# Editing an antibody against alanine aminotransferase

A phenylalanine stands out among the largely polar loop residues of this site on alanine aminotransferase from Bilateria. The binder is an antibody Fv, numbered sequentially along each chain. Every structure and binding effect here is computed rather than measured.

Target: MREESYELYKQERLTVVNRLKEKADLVSRLFNSVEGVQCNAVMGAMYAFPRIEIPKKAIEHAKSKNMAPDAFYCFQLLEKTGICVVPGSGFKQRPGTHHLRTTILPPVDQMKDMVEKFRTFHMSFLREWK

Starting design: VH: EVQLVQSGAEVKKPGESLKISCKGSGYSFASYRSAWVRQMPGKGLEWMGMIVPNYDTDRYSPSFQGQVTISADKSITTAYLQWSSLKASDTAMYYCARSDKYEGYALDYWGQGTLVTVSS VL: DIVMTQTPLSSPVTLGQPASISCRSSQSLEDLNGVDELSWLQQRPGQPPRLLIYKVSNRVSGVPDRFSGSGAGTDFTLKISRVEAEDVGVYYCMQTVDDFITFGGGTKVEIK

Backbone model:
Amino acid sequence: MREESYELYKQERLTVVNRLKEKADLVSRLFNSVEGVQCNAVMGAMYAFPRIEIPKKAIEHAKSKNMAPDAFYCFQLLEKTGICVVPGSGFKQRPGTHHLRTTILPPVDQMKDMVEKFRTFHMSFLREWK
Amino acid sequence: EVQLVQSGAEVKKPGESLKISCKGSGYSFASYRSAWVRQMPGKGLEWMGMIVPNYDTDRYSPSFQGQVTISADKSITTAYLQWSSLKASDTAMYYCARSDKYEGYALDYWGQGTLVTVSS
Amino acid sequence: DIVMTQTPLSSPVTLGQPASISCRSSQSLEDLNGVDELSWLQQRPGQPPRLLIYKVSNRVSGVPDRFSGSGAGTDFTLKISRVEAEDVGVYYCMQTVDDFITFGGGTKVEIK
Repeated sequence: MREESYELYKQERLTVVNRLKEKADLVSRLFNSVEGVQCNAVMGAMYAFPRIEIPKKAIEHAKSKNMAPDAFYCFQLLEKTGICVVPGSGFKQRPGTHHLRTTILPPVDQMKDMVEKFRTFHMSFLREWK
Repeated sequence: EVQLVQSGAEVKKPGESLKISCKGSGYSFASYRSAWVRQMPGKGLEWMGMIVPNYDTDRYSPSFQGQVTISADKSITTAYLQWSSLKASDTAMYYCARSDKYEGYALDYWGQGTLVTVSS
Repeated sequence: DIVMTQTPLSSPVTLGQPASISCRSSQSLEDLNGVDELSWLQQRPGQPPRLLIYKVSNRVSGVPDRFSGSGAGTDFTLKISRVEAEDVGVYYCMQTVDDFITFGGGTKVEIK
């Protein structure tokens, strides 16, 4: 009885880990489908860190406001879409690069919807700041 | 088929200007990074910089900042490398290459190279 | 700048024998998602460079399986299991974890 319960628990944990990996791969592919966005597959985490290309004029504008460029981007994203992500400037990102942190916990359909809204915003942002 | 075709070899004198070209085909040129790489005779590879035409994003290696200009013309899918005043030390092979985000921005396709010879 | 150091500088190898090339970086090449952005290039005599391997171990289509890459963080290795005459050339590691690409100094593989 206790041994059977332990084996069921182990199987459930493995299933969850495999589903997170599959979702992480899908989310990576979704973000990579957006022009100017690169997202490597996440290894066992509950977050993805898409790398975003921010136009030079937007970078200059953010600096004139004493803001990190990715923080400026994230505030614009939140204001225009309601999507709340964490700017990469709060993590150890490489100088000159810009990232977002987003959760991959929501169901696949919600992630697809979010990335579609993100794509629309991102393309508008690129046009505005080019 | 992805191709990068560079302009032909150049023989120049010190002080002259030069603009060499790299025409990309078989992909969405303006959304990919186009990079320039120098190889001095008998030496290794040196990344000079890159441009992403759709974002007006450029980056230069510190060693080449202010020494060259990297530009692109989206309408003819062509990247350029330009010197305002050549030096004899600019004698080298110059490659263009593109970066693909699915391969971690590795330089996945390369042009044939443009040999630039600057006589002293 | 991320400095890439290759060893050996020259690798004379008997035909059919293995070759091993080391690449060390001055900083971790791991991105925020935990993926190492280390690639390997091959340059045959008189030819432009060619991408062999990206993200440490992924062979580009058409690259023979005798080429394999391994490593993590700051230490990476390219192996050629059985060197053939067509493998003569210079091999470069390359980091692309940021916008400022840097190359290793190169390792010349030649048949002795």

Each trial is compared with the reference, the best design so far.

## Trial 1

What follows from light-chain N to D at position 58, V to A at position 60 and F to V at position 100?

Computed binding goes up, and all three edits enter the reference. None of these positions contacts the target consistently, before or after, so contacts leave the gain unexplained.

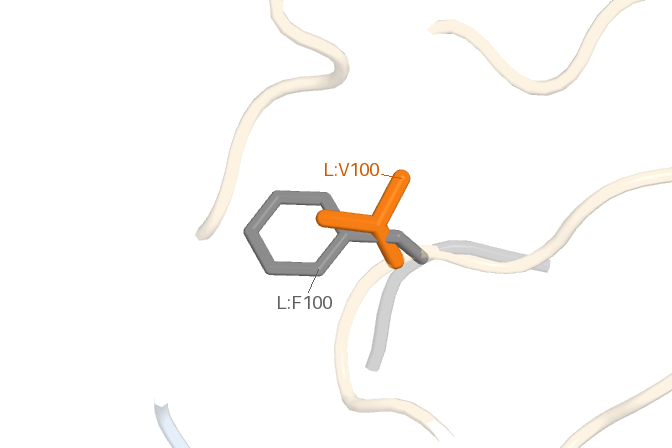
Light-chain F to V at position 100, old side chain gray and new orange, with no target residue (blue elsewhere) near enough to draw. Here and below, any dashes link polar atoms that lie close in one sampled model; the discussion ignores those that don't recur across predictions.

## Trial 2

How do heavy-chain S to T at position 28 and Y to N at position 102 fare with light-chain V to P at position 100?

They are predicted to be severely damaging, and the reference stands. Only heavy-chain Y102 had steady contacts, resting against target N32 and hydrogen-bonding to its backbone. The variant cannot be placed reliably, leaving the cause open.

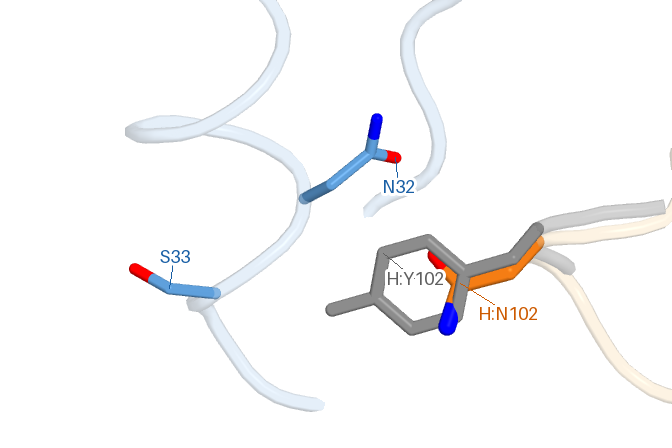
Heavy-chain Y to N at position 102, with target N32 and S33.

## Trial 3

What if heavy-chain Y to N at position 102 instead accompanies heavy-chain V to A at position 52?

This pair is predicted to improve binding and joins the reference. Contacts do not explain why: heavy-chain N102 only grazes target N32, and A52 loses valine's faint contact with target E53. The previous setback therefore probably involves that trial's other edits.

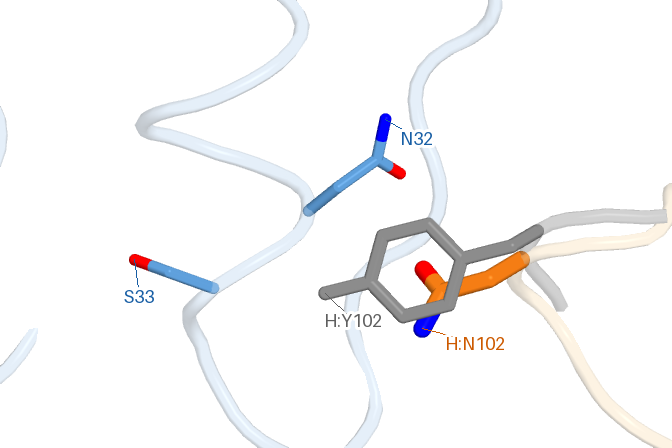
Heavy-chain Y to N at position 102, beside target N32 and S33.

## Trial 4

What comes of heavy-chain A to V at position 52 with light-chain D to N at position 58?

Computed binding goes down, so neither reversal is kept. Valine again brushes target E53, while light-chain position 58 still lacks steady contact. At least one of the replaced residues apparently helps, perhaps indirectly.

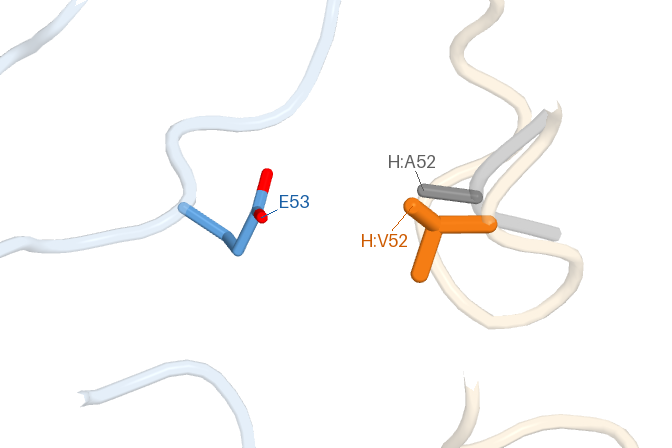
Heavy-chain A to V at position 52, with target E53.

## Trial 5

How does binding respond to heavy-chain R to Q at position 33 and light-chain E to H at position 37?

The pair is predicted to destabilize the complex greatly and is dropped. Glutamine removes a positive charge near target R51, but reduces the salt bridge with target E53 to a hydrogen bond. Histidine keeps a hydrogen bond to target N40 and loses the one to Q38. Either loss could matter.

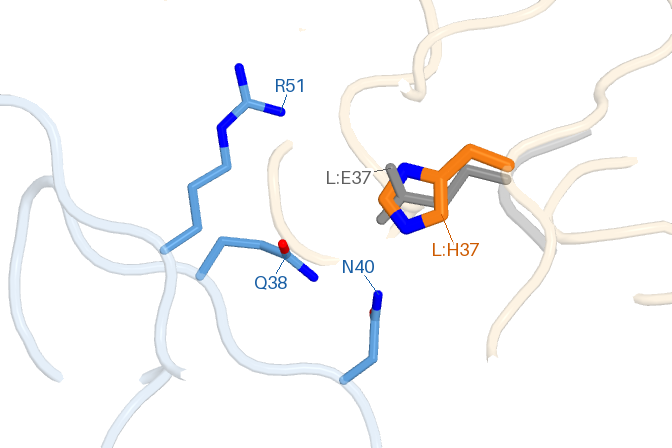
Light-chain E to H at position 37, with target Q38, N40 and R51.

## Trial 6

What about heavy-chain S to K at position 31 and K to Y at position 101, plus light-chain D to Q at position 31?

This variant is expected to be a weaker binder, so the reference stays. Heavy-chain K31 packs against target E35, but Y101 trades lysine's hydrogen bonds to the target backbone at N32 and V37 for one at G36. Lysine's ammonium group may suit clustered carbonyls better. The light-chain edit also loses a hydrogen bond to target N40.

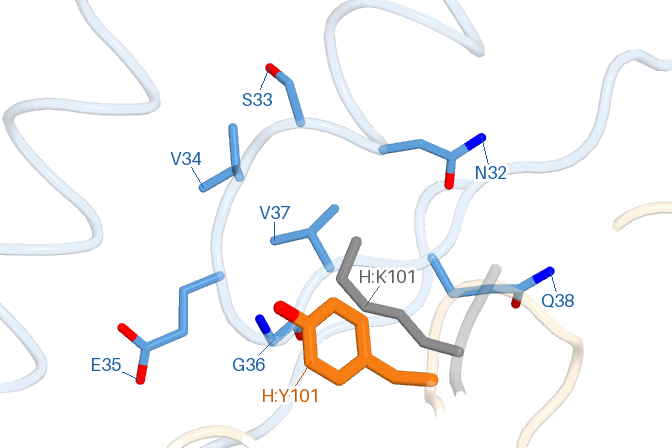
Heavy-chain K to Y at position 101, along target N32 through Q38.

## Trial 7

What happens with light-chain L to F at position 32, E to H at position 37 and V to A at position 97?

Together they are predicted to impair binding and are discarded. Phenylalanine adds target F91 and K92 to leucine's contacts, but neighboring light-chain N33 loses its hold on target F49, possibly through crowding. Histidine again loses target Q38, while alanine still meets target R94.

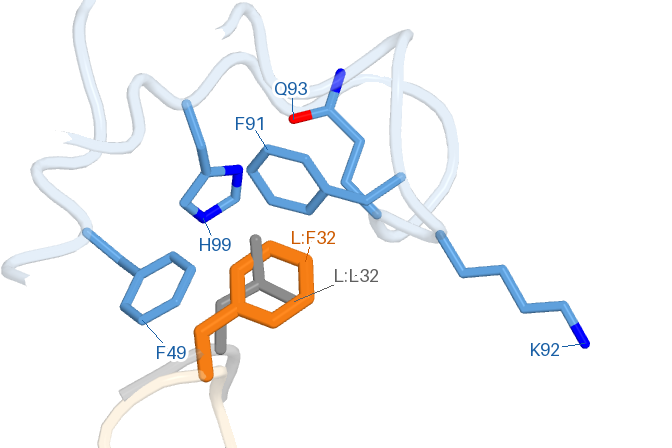
Light-chain L to F at position 32, among target F49, F91, K92, Q93 and H99.

## Trial 8

How do heavy-chain D to S at position 56, G to R at position 104 and Y to F at position 105 perform?

Computed binding goes down, and none is retained. Serine still skims target K56, arginine finds no steady partner, and phenylalanine preserves packing against target Q38 and R51. The cost may be indirect, since heavy-chain K101 loses its hydrogen bonds to the target backbone.

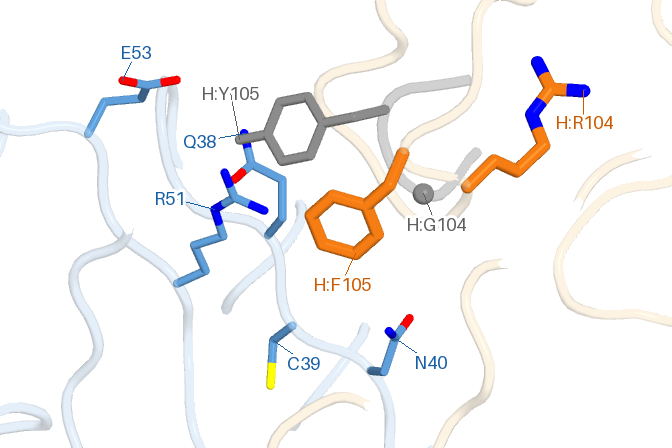
Heavy-chain G to R at position 104 and Y to F at position 105, with target Q38, N40 and R51.

## Trial 9

What results from heavy-chain Y to D at position 105 and light-chain V to D at position 97?

The edits are predicted to be damaging and are set aside. Light-chain D97 gains a salt bridge with target R94, while heavy-chain D105 keeps target Q38 but loses R51. Charge pairing may not repay the lost aromatic packing.

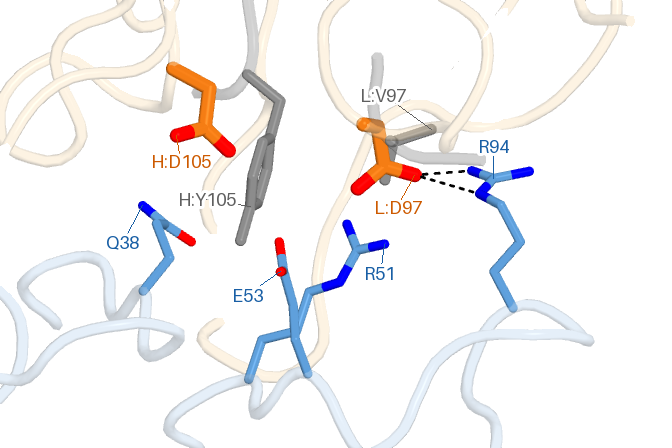
Heavy-chain Y to D at position 105 and light-chain V to D at position 97, with target Q38, R51 and R94.

## Trial 10

Where do light-chain Q to D at position 27 and D to F at position 99 lead?

Computed binding goes down sharply, leaving the reference unchanged. Light-chain D27 turns a hydrogen bond with target R94 into a salt bridge, but light-chain E30 loses its backbone bond to that arginine. Phenylalanine lies against target G96, as aspartate did. These shifts hardly explain so large a drop.

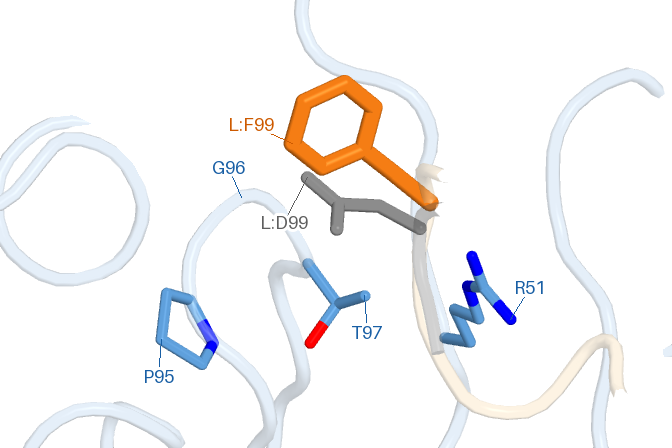
Light-chain D to F at position 99, with target R51, P95, G96 and T97.

## Trial 11

What is the effect of heavy-chain R to G at position 33 with light-chain L to R at position 32?

A much weaker binder is expected, and the reference holds. No trustworthy pose emerges. Glycine cannot form the salt bridge to target E53, and arginine may fit poorly where leucine nestled against target F49, Q93 and H99.

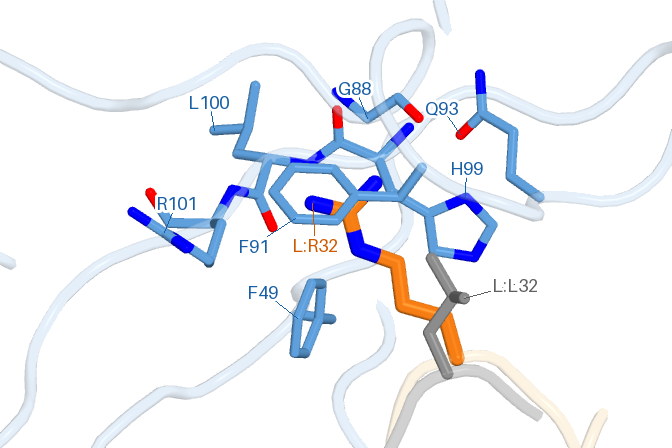
Light-chain L to R at position 32, laid onto the earlier pose near target F49, Q93 and H99.

## Trial 12

What do light-chain Q to E at position 27, V to L at position 35 and D to Q at position 98 do?

They are predicted to be tolerated, with binding about unchanged, and are not adopted. Glutamate replaces a hydrogen bond to target R94 with a salt bridge, light-chain Q98 packs closer against R94, and leucine meets target N40 as valine did. Again, pairing with R94 brings no evident net gain.

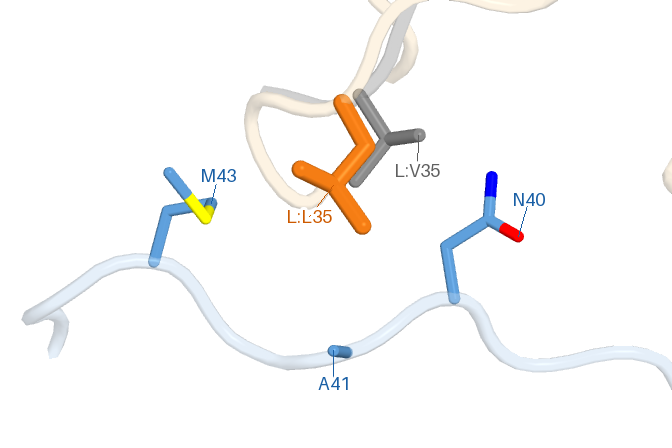
Light-chain V to L at position 35, with target N40, A41 and M43.

## Trial 13

How does heavy-chain Y to E at position 105 combine with light-chain N to L at position 33?

The combination is predicted to impair binding severely and is dropped. Its placement is uncertain, but glutamate lacks the ring that lay against target Q38 and R51, and leucine's side chain cannot hydrogen-bond to the target F49 backbone.

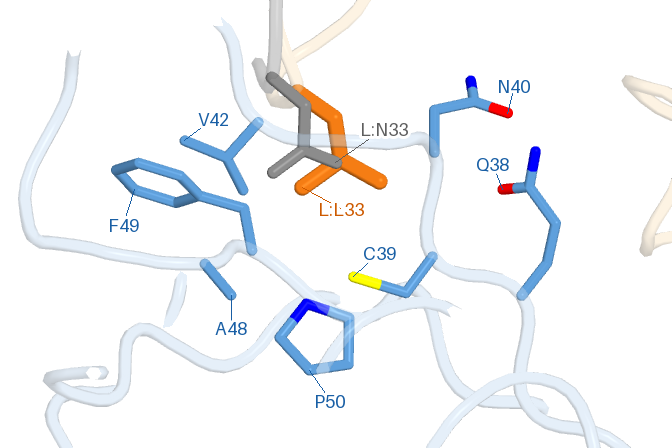
Light-chain N to L at position 33, laid onto the earlier pose near target N40 and F49.

## Trial 14

What follows heavy-chain T to S at position 57 and Y to H at position 105, with light-chain D to E at position 31?

These edits are predicted to destabilize the complex greatly, so the reference remains. The old residues engaged target K56, Q38 with R51, and N40, respectively. With no dependable model of the new contacts, sensitivity to side-chain size is only a guess.

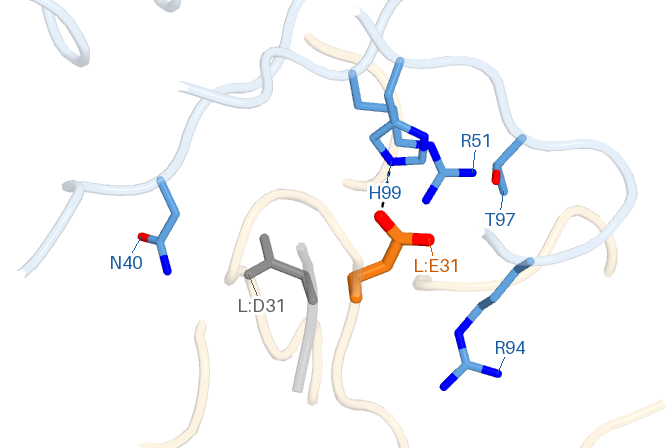
Light-chain D to E at position 31, with target N40, R51 and R94.

## Trial 15

What about heavy-chain D to E at position 58 and D to N at position 100?

The pair is predicted to be advantageous and enters the reference. Neither aspartate had steady target contact; glutamate now just reaches target K56, and asparagine stays clear. The benefit may be indirect: heavy-chain Y55 gains packing against target I54, and heavy-chain Y55 and K101 add hydrogen bonds to the target backbone at E35 and V34, respectively.

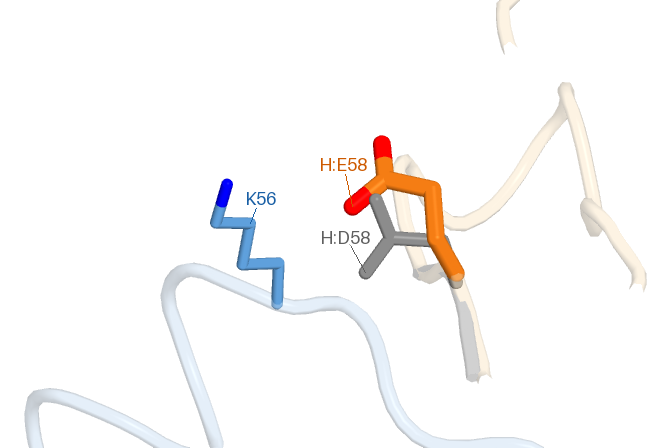
Heavy-chain D to E at position 58, with target K56.

## What the predictions favor

The best design combines the edits of trials 1, 3 and 15 and is expected to be a far stronger binder than the start.

Final design: VH: EVQLVQSGAEVKKPGESLKISCKGSGYSFASYRSAWVRQMPGKGLEWMGMIAPNYDTERYSPSFQGQVTISADKSITTAYLQWSSLKASDTAMYYCARSNKNEGYALDYWGQGTLVTVSS VL: DIVMTQTPLSSPVTLGQPASISCRSSQSLEDLNGVDELSWLQQRPGQPPRLLIYKVSDRASGVPDRFSGSGAGTDFTLKISRVEAEDVGVYYCMQTVDDVITFGGGTKVEIK

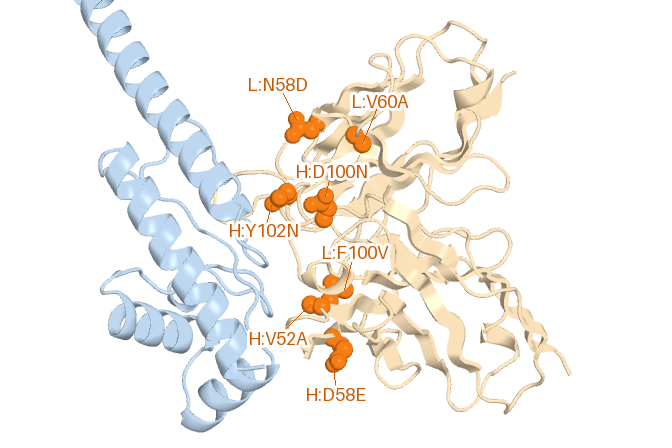
The final complex, target pale blue and binder pale orange, with side chains that differ from the start as orange spheres.

On the heavy chain, the predictions favor arginine at 33 for target E53, lysine at 101 for the target backbone at N32, V34 and V37, and tyrosines at 55 and 105 for packing. On the light chain, they favor leucine at 32 against target F49, with polar D31, N33 and E37 hydrogen-bonding around target N40.

Because edits came in groups, individual preferences remain inferences. The predictions argue against disturbing these anchors or counting on extra salt bridges to target R94. The modelled gains come mostly from positions with little direct contact, around a preserved core.